Interviewer: This site on a bacterial PH domain from Actinomycetota offers a strand rich in lysine and arginine, with hydrophobic residues at either end and a helix alongside. How does a binder grip such a mixture of charge, bare backbone and nonpolar surface?

The target sequence is: MQEDAELILKKVLIKSRRWRRGDVFIFSDRIVTTTQEESRTLKIAGLKRIARSKKVFTGLRLTIDGDDGRLEIRGLTSANAARAQSIISRIARATQE

The starting minibinder is: SERIEGGRLRLSMVREVMGHGIPFVLVLELIQPPGMSRAEARRLYRRHAAEVERQVREVRAQQ

Designer: These structures and outcomes are all computed, and none of the binders has been made or assayed. The starting binder lays residues 22 to 30 along target residues 47 to 57, pairing backbone to backbone. Each mutant of the binder is built on, and compared with, the best design so far, called the reference.

Interviewer: What happens with I22G and F24L together?

Designer: Predicted binding is far weaker. In the reference, binder I22 rests against target L47, R49, I50 and A92, and binder F24 against target I50, R52 and Q85. The mutant cannot be placed reliably, so lost nonpolar packing is only an inference, and neither mutation can be singled out.

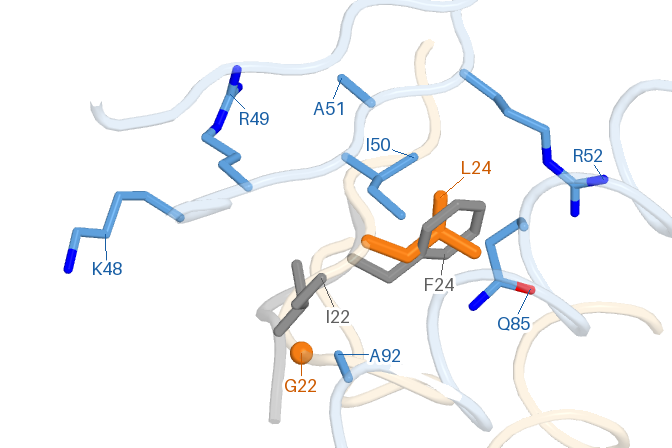
I22G and F24L are laid onto the reference pose near target R49, I50, Q85 and A92, with old side chains gray, new ones orange and target residues blue. Each close-up shows one of several predicted models, with close polar atoms joined by dashes; the text follows the consensus of the predictions, so the two can differ.

Interviewer: And I22Q alone?

Designer: It ranks far lower. Glutamine still reaches target A92 but gives up L47, R49 and I50. Binder F24 also leaves target I50, and binder G21 loses its backbone hydrogen bond to target Q96. A polar amide probably suits this largely nonpolar patch poorly.

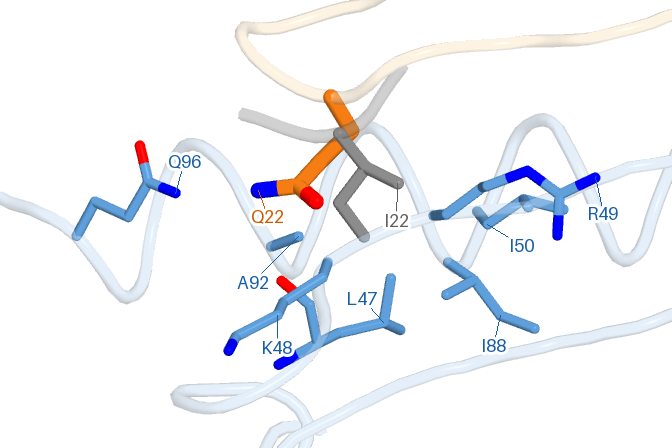
I22Q is shown with target L47, R49, I50, A92 and Q96.

Interviewer: What does V25I do?

Designer: Predicted binding is essentially unchanged. Like valine, isoleucine lies against target R49 and A51 and pairs its backbone with target I50 and R52. The extra carbon finds no new partner, and valine stays.

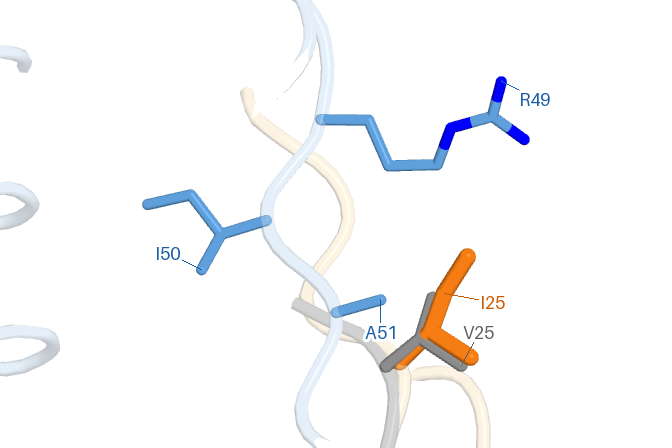
V25I appears beside target R49, I50 and A51.

Interviewer: How about M36V, in a binder loop?

Designer: That is expected to reduce affinity. Methionine reaches the ring of target F57, whereas valine makes no lasting contact with the target. The shorter reach may be responsible, or a branched side chain may suit the loop less well.

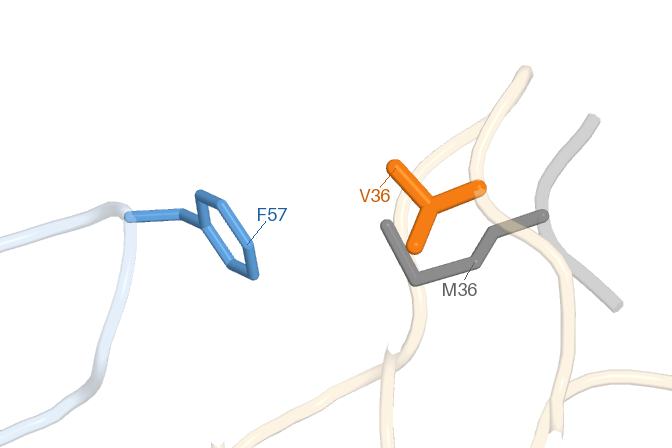
M36V is shown with target F57.

Interviewer: Back on the binder strand, what about V27S?

Designer: The modelled interface improves, and this mutant becomes the reference. Serine preserves the backbone pairing with target R52 and K54. Valine's packing against target S53 disappears, as does the bond from binder G21 to target Q96, so the contacts do not explain the gain. A small hydroxyl group may simply be more comfortable in these polar surroundings.

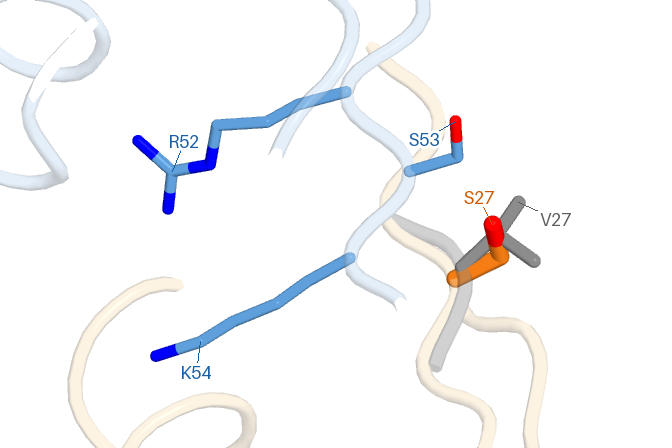
V27S is drawn alongside target R52, S53 and K54.

Interviewer: With serine in place, how does P23L fare?

Designer: Predicted binding is stronger, and L23 is carried forward. Proline's backbone bonds to target I50, while leucine's bonds to target K48 as well. Proline has no amide hydrogen to donate, so replacing it plausibly extends the strand pairing. Binder S27 and Q62 also gain hydrogen bonds to target S53 and S89, respectively, and binder H20 takes over from I22 against target A92.

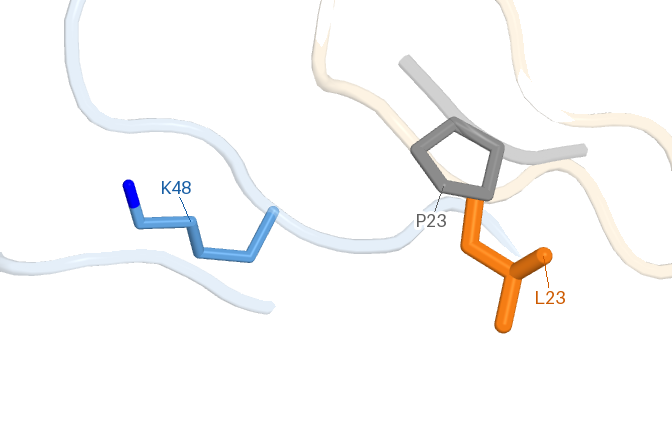
P23L is shown next to target K48.

Interviewer: What is the effect of E29W?

Designer: It is computed to be highly unfavorable. Binder E29 pairs its backbone with target K54 and V56, and with tryptophan no trustworthy bound arrangement emerges. The bulky ring might disrupt that pairing, though this is conjecture.

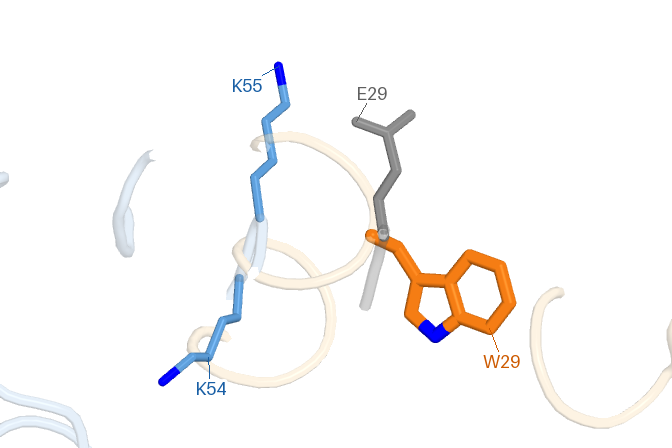
E29W is overlaid on the reference pose beside target K54 and K55.

Interviewer: And H20N, in the loop before the binder strand?

Designer: It ranks about level with the reference. Asparagine keeps histidine's contacts with target A92, R93 and Q96, and adds a hydrogen bond to the backbone of target S89. That bond may only repay the cost of shedding water. Histidine stays.

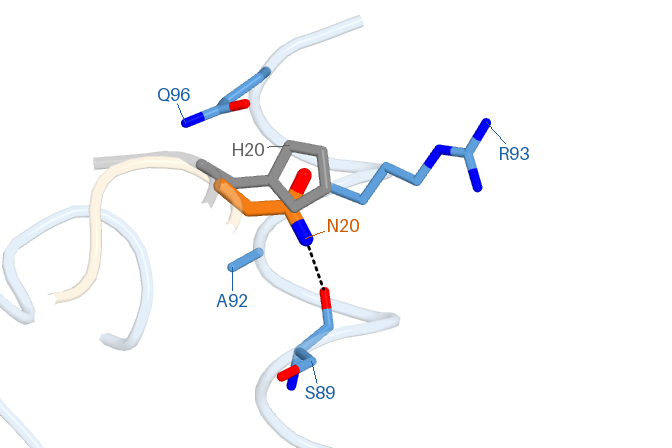
H20N appears with target S89, A92, R93 and Q96.

Interviewer: What does a large ring do in I22W?

Designer: Expected affinity hardly moves, so isoleucine remains. Tryptophan keeps target L47 and trades R49 and I50 for K48, S89, A92 and R93, while several contacts shift elsewhere. Taken with the glutamine result, this suggests that the position needs hydrophobic bulk but is flexible about shape.

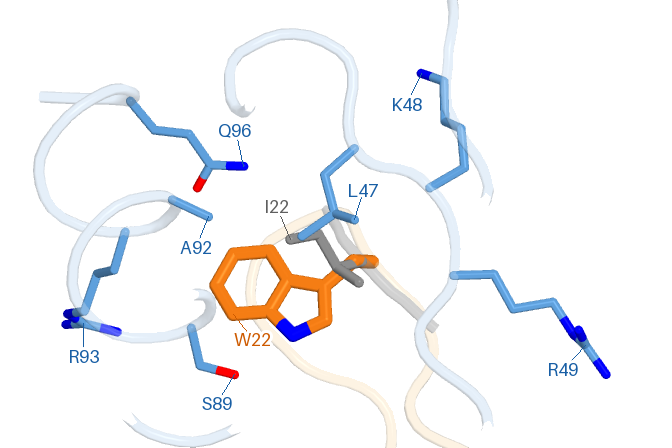
I22W is shown among target L47, K48, S89, A92 and R93.

Interviewer: Moving to the binder helix, what about E58S?

Designer: The ranking is much the same, and the mutation is not kept. Glutamate only grazes target S86, and serine has no persistent partner. New contacts appear elsewhere, including a salt bridge from binder E51 to target R52, without a net predicted benefit.

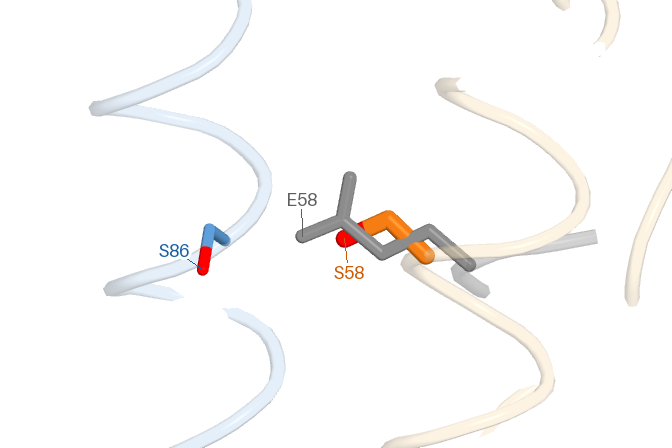
E58S is drawn with target S86.

Interviewer: And Q62A, near the end of that helix?

Designer: It is computed to be neutral. Glutamine's hydrogen bond to target S89 gives way to faint contact with target S89 and R93. Water can probably replace such a peripheral bond at little cost. The reference is unchanged.

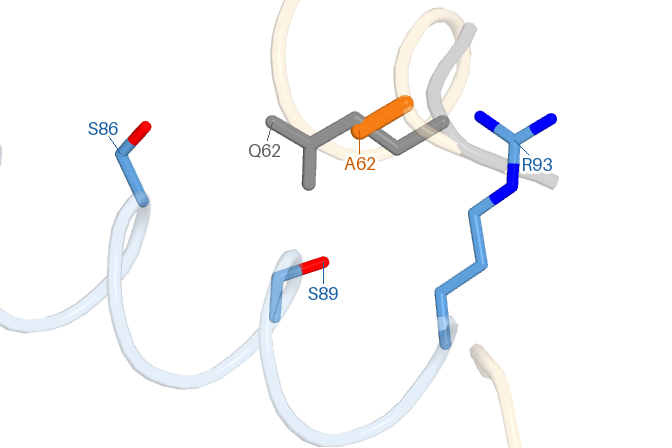
Q62A appears near target S86, S89 and R93.

Interviewer: How do L23V and L28W do together?

Designer: The modelled interface deteriorates, so both are set aside. Valine retains the backbone bonds to target K48 and I50, and tryptophan touches target V56 in addition to K54. Packing grows elsewhere along the strand, although binder Q62 loses its bond to target S89. These contacts give no clear explanation, and either mutation could be responsible.

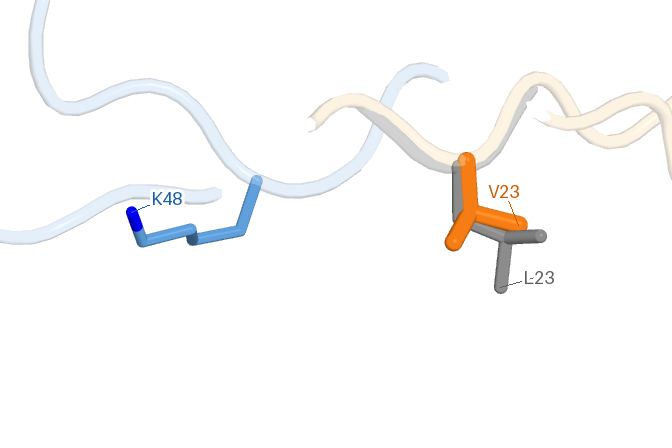
L23V is shown beside target K48.

Interviewer: What about I31A?

Designer: Predicted binding holds steady, and the reference stands. Isoleucine and alanine alike merely brush target F57, so there seems to be little interface here for the smaller residue to lose.

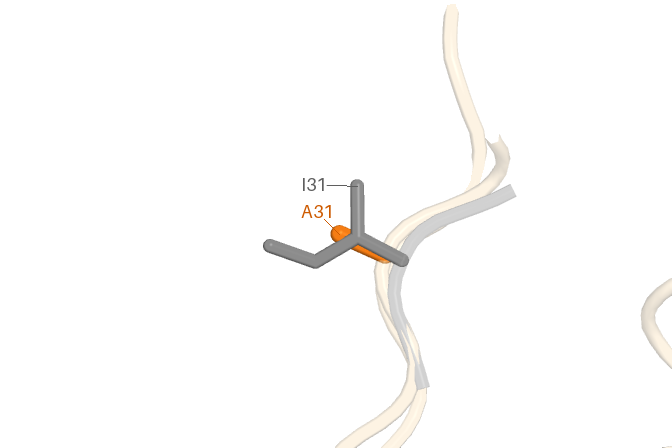
I31A is shown with no target residue close enough to draw.

Interviewer: And F24V combined with I31W?

Designer: The pair is expected to enhance affinity and becomes the reference. Binder F24 lies against target I50, Q85 and S89, of which valine keeps only Q85. Tryptophan, like isoleucine, just skims target F57. Elsewhere, binder V25 and L26 settle against target R49 and R52, respectively, and binder Q55 bonds to target S78, while binder M36 leaves target F57 and binder Q62 loses its bond to target S89. The strand may seat better overall, but neither mutation can take the credit alone.

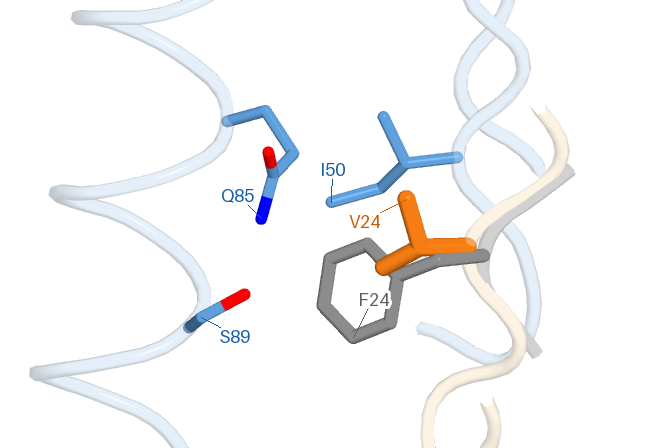
F24V is drawn with target I50, Q85 and S89.

Interviewer: What follows from L44G, in the binder helix?

Designer: There is no appreciable change in rank. Leucine leans on target F57, and glycine loses that contact, which suggests it is dispensable in this setting. With nothing gained, leucine is retained.

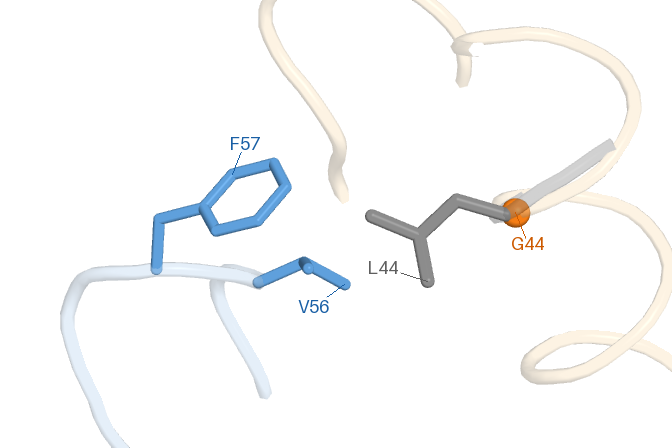
L44G appears with target V56 and F57.

Interviewer: And the same substitution on the strand, L30G?

Designer: Predicted binding is much weaker. Leucine nestles against target V56 and F57, whereas glycine scarcely reaches V56. Binder E29 also stops packing against target K55, and binder Q55 loses its bond to target S78. Glycine probably removes a hydrophobic anchor, and its flexibility may loosen the strand too.

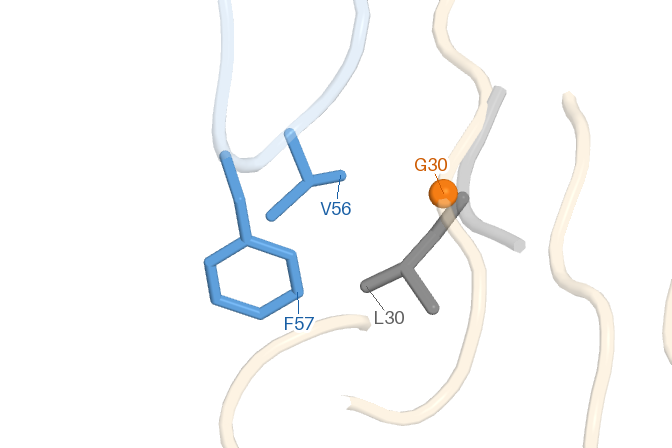
L30G is shown with target V56 and F57.

Interviewer: How does Q62H compare?

Designer: It ranks about the same and is not adopted. In this reference, glutamine hydrogen-bonds to target Q85 and S86, while histidine holds no stable contact. As with alanine, losing this position's bonds appears to matter little.

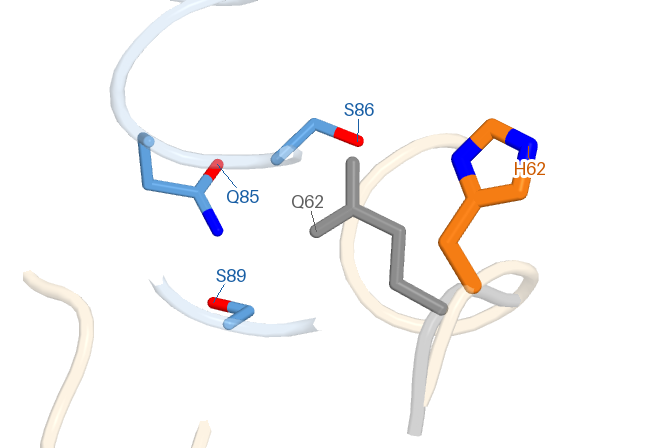
Q62H is drawn near target Q85, S86 and S89.

Interviewer: What does E29W do on the current reference?

Designer: It ranks far lower here too, again without a dependable pose. Besides pairing with target K54 and V56, glutamate now lies against target K55 and forms a salt bridge with it. Losing the charge may contribute, but the earlier reference shows no such bridge and suffers as well, so tryptophan's bulk may also be at fault.

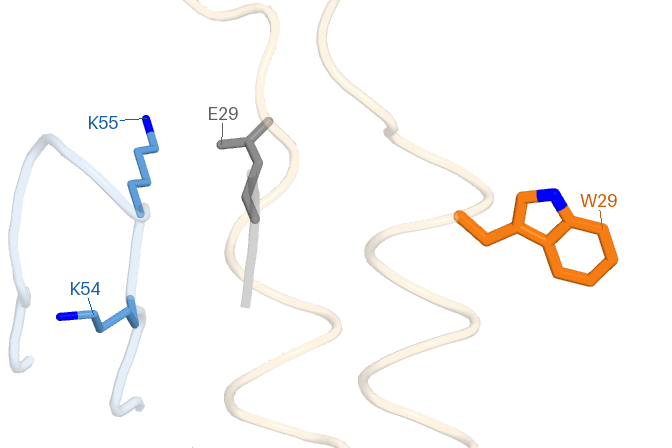
E29W is superimposed on the reference pose near target K54 and K55.

Interviewer: Which design comes out on top?

Designer: The one carrying P23L, F24V, V27S and I31W. It ranks far higher than the start, and its interface is predicted with confidence.

Its sequence is: SERIEGGRLRLSMVREVMGHGILVVLSLELWQPPGMSRAEARRLYRRHAAEVERQVREVRAQQ

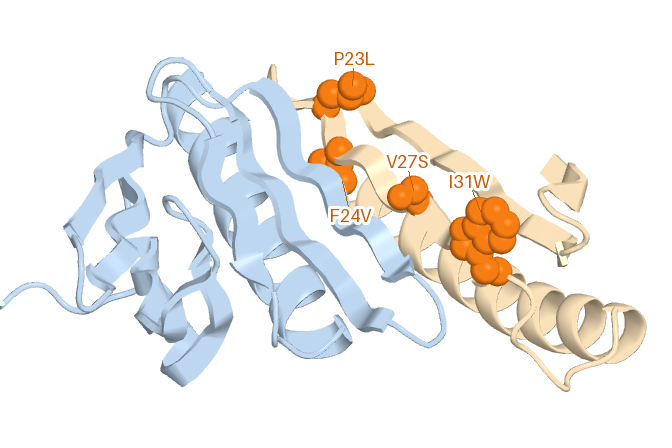
The whole final complex shows the target in pale blue and the binder in pale orange, with side chains that differ from the start as orange spheres.

Interviewer: So what does this target want from a binder?

Designer: The predictions favor a strand whose backbone, at binder positions 23, 25, 27 and 29, pairs with the target from K48 to V56. Position 23 does better with leucine, which can donate a backbone hydrogen bond, than with proline. Position 25 accepts valine or isoleucine, position 27 prefers small, polar serine to valine, and glutamate at 29 complements target K55.

They also favor a hydrophobic anchor at each end: isoleucine or tryptophan at binder position 22, near target L47 and A92, and leucine at binder position 30, against target V56 and F57. Binder V24 and W31 are supported only as a pair. Binder positions 20, 44, 58 and 62 tolerate the substitutions examined, so a contact gained or lost need not change the ranking.

The changes computed to be most damaging are glutamine at 22, glycine at 30, tryptophan at 29, and I22G combined with F24L. M36V and the pairing of L23V with L28W carry smaller predicted costs, but are also worth avoiding.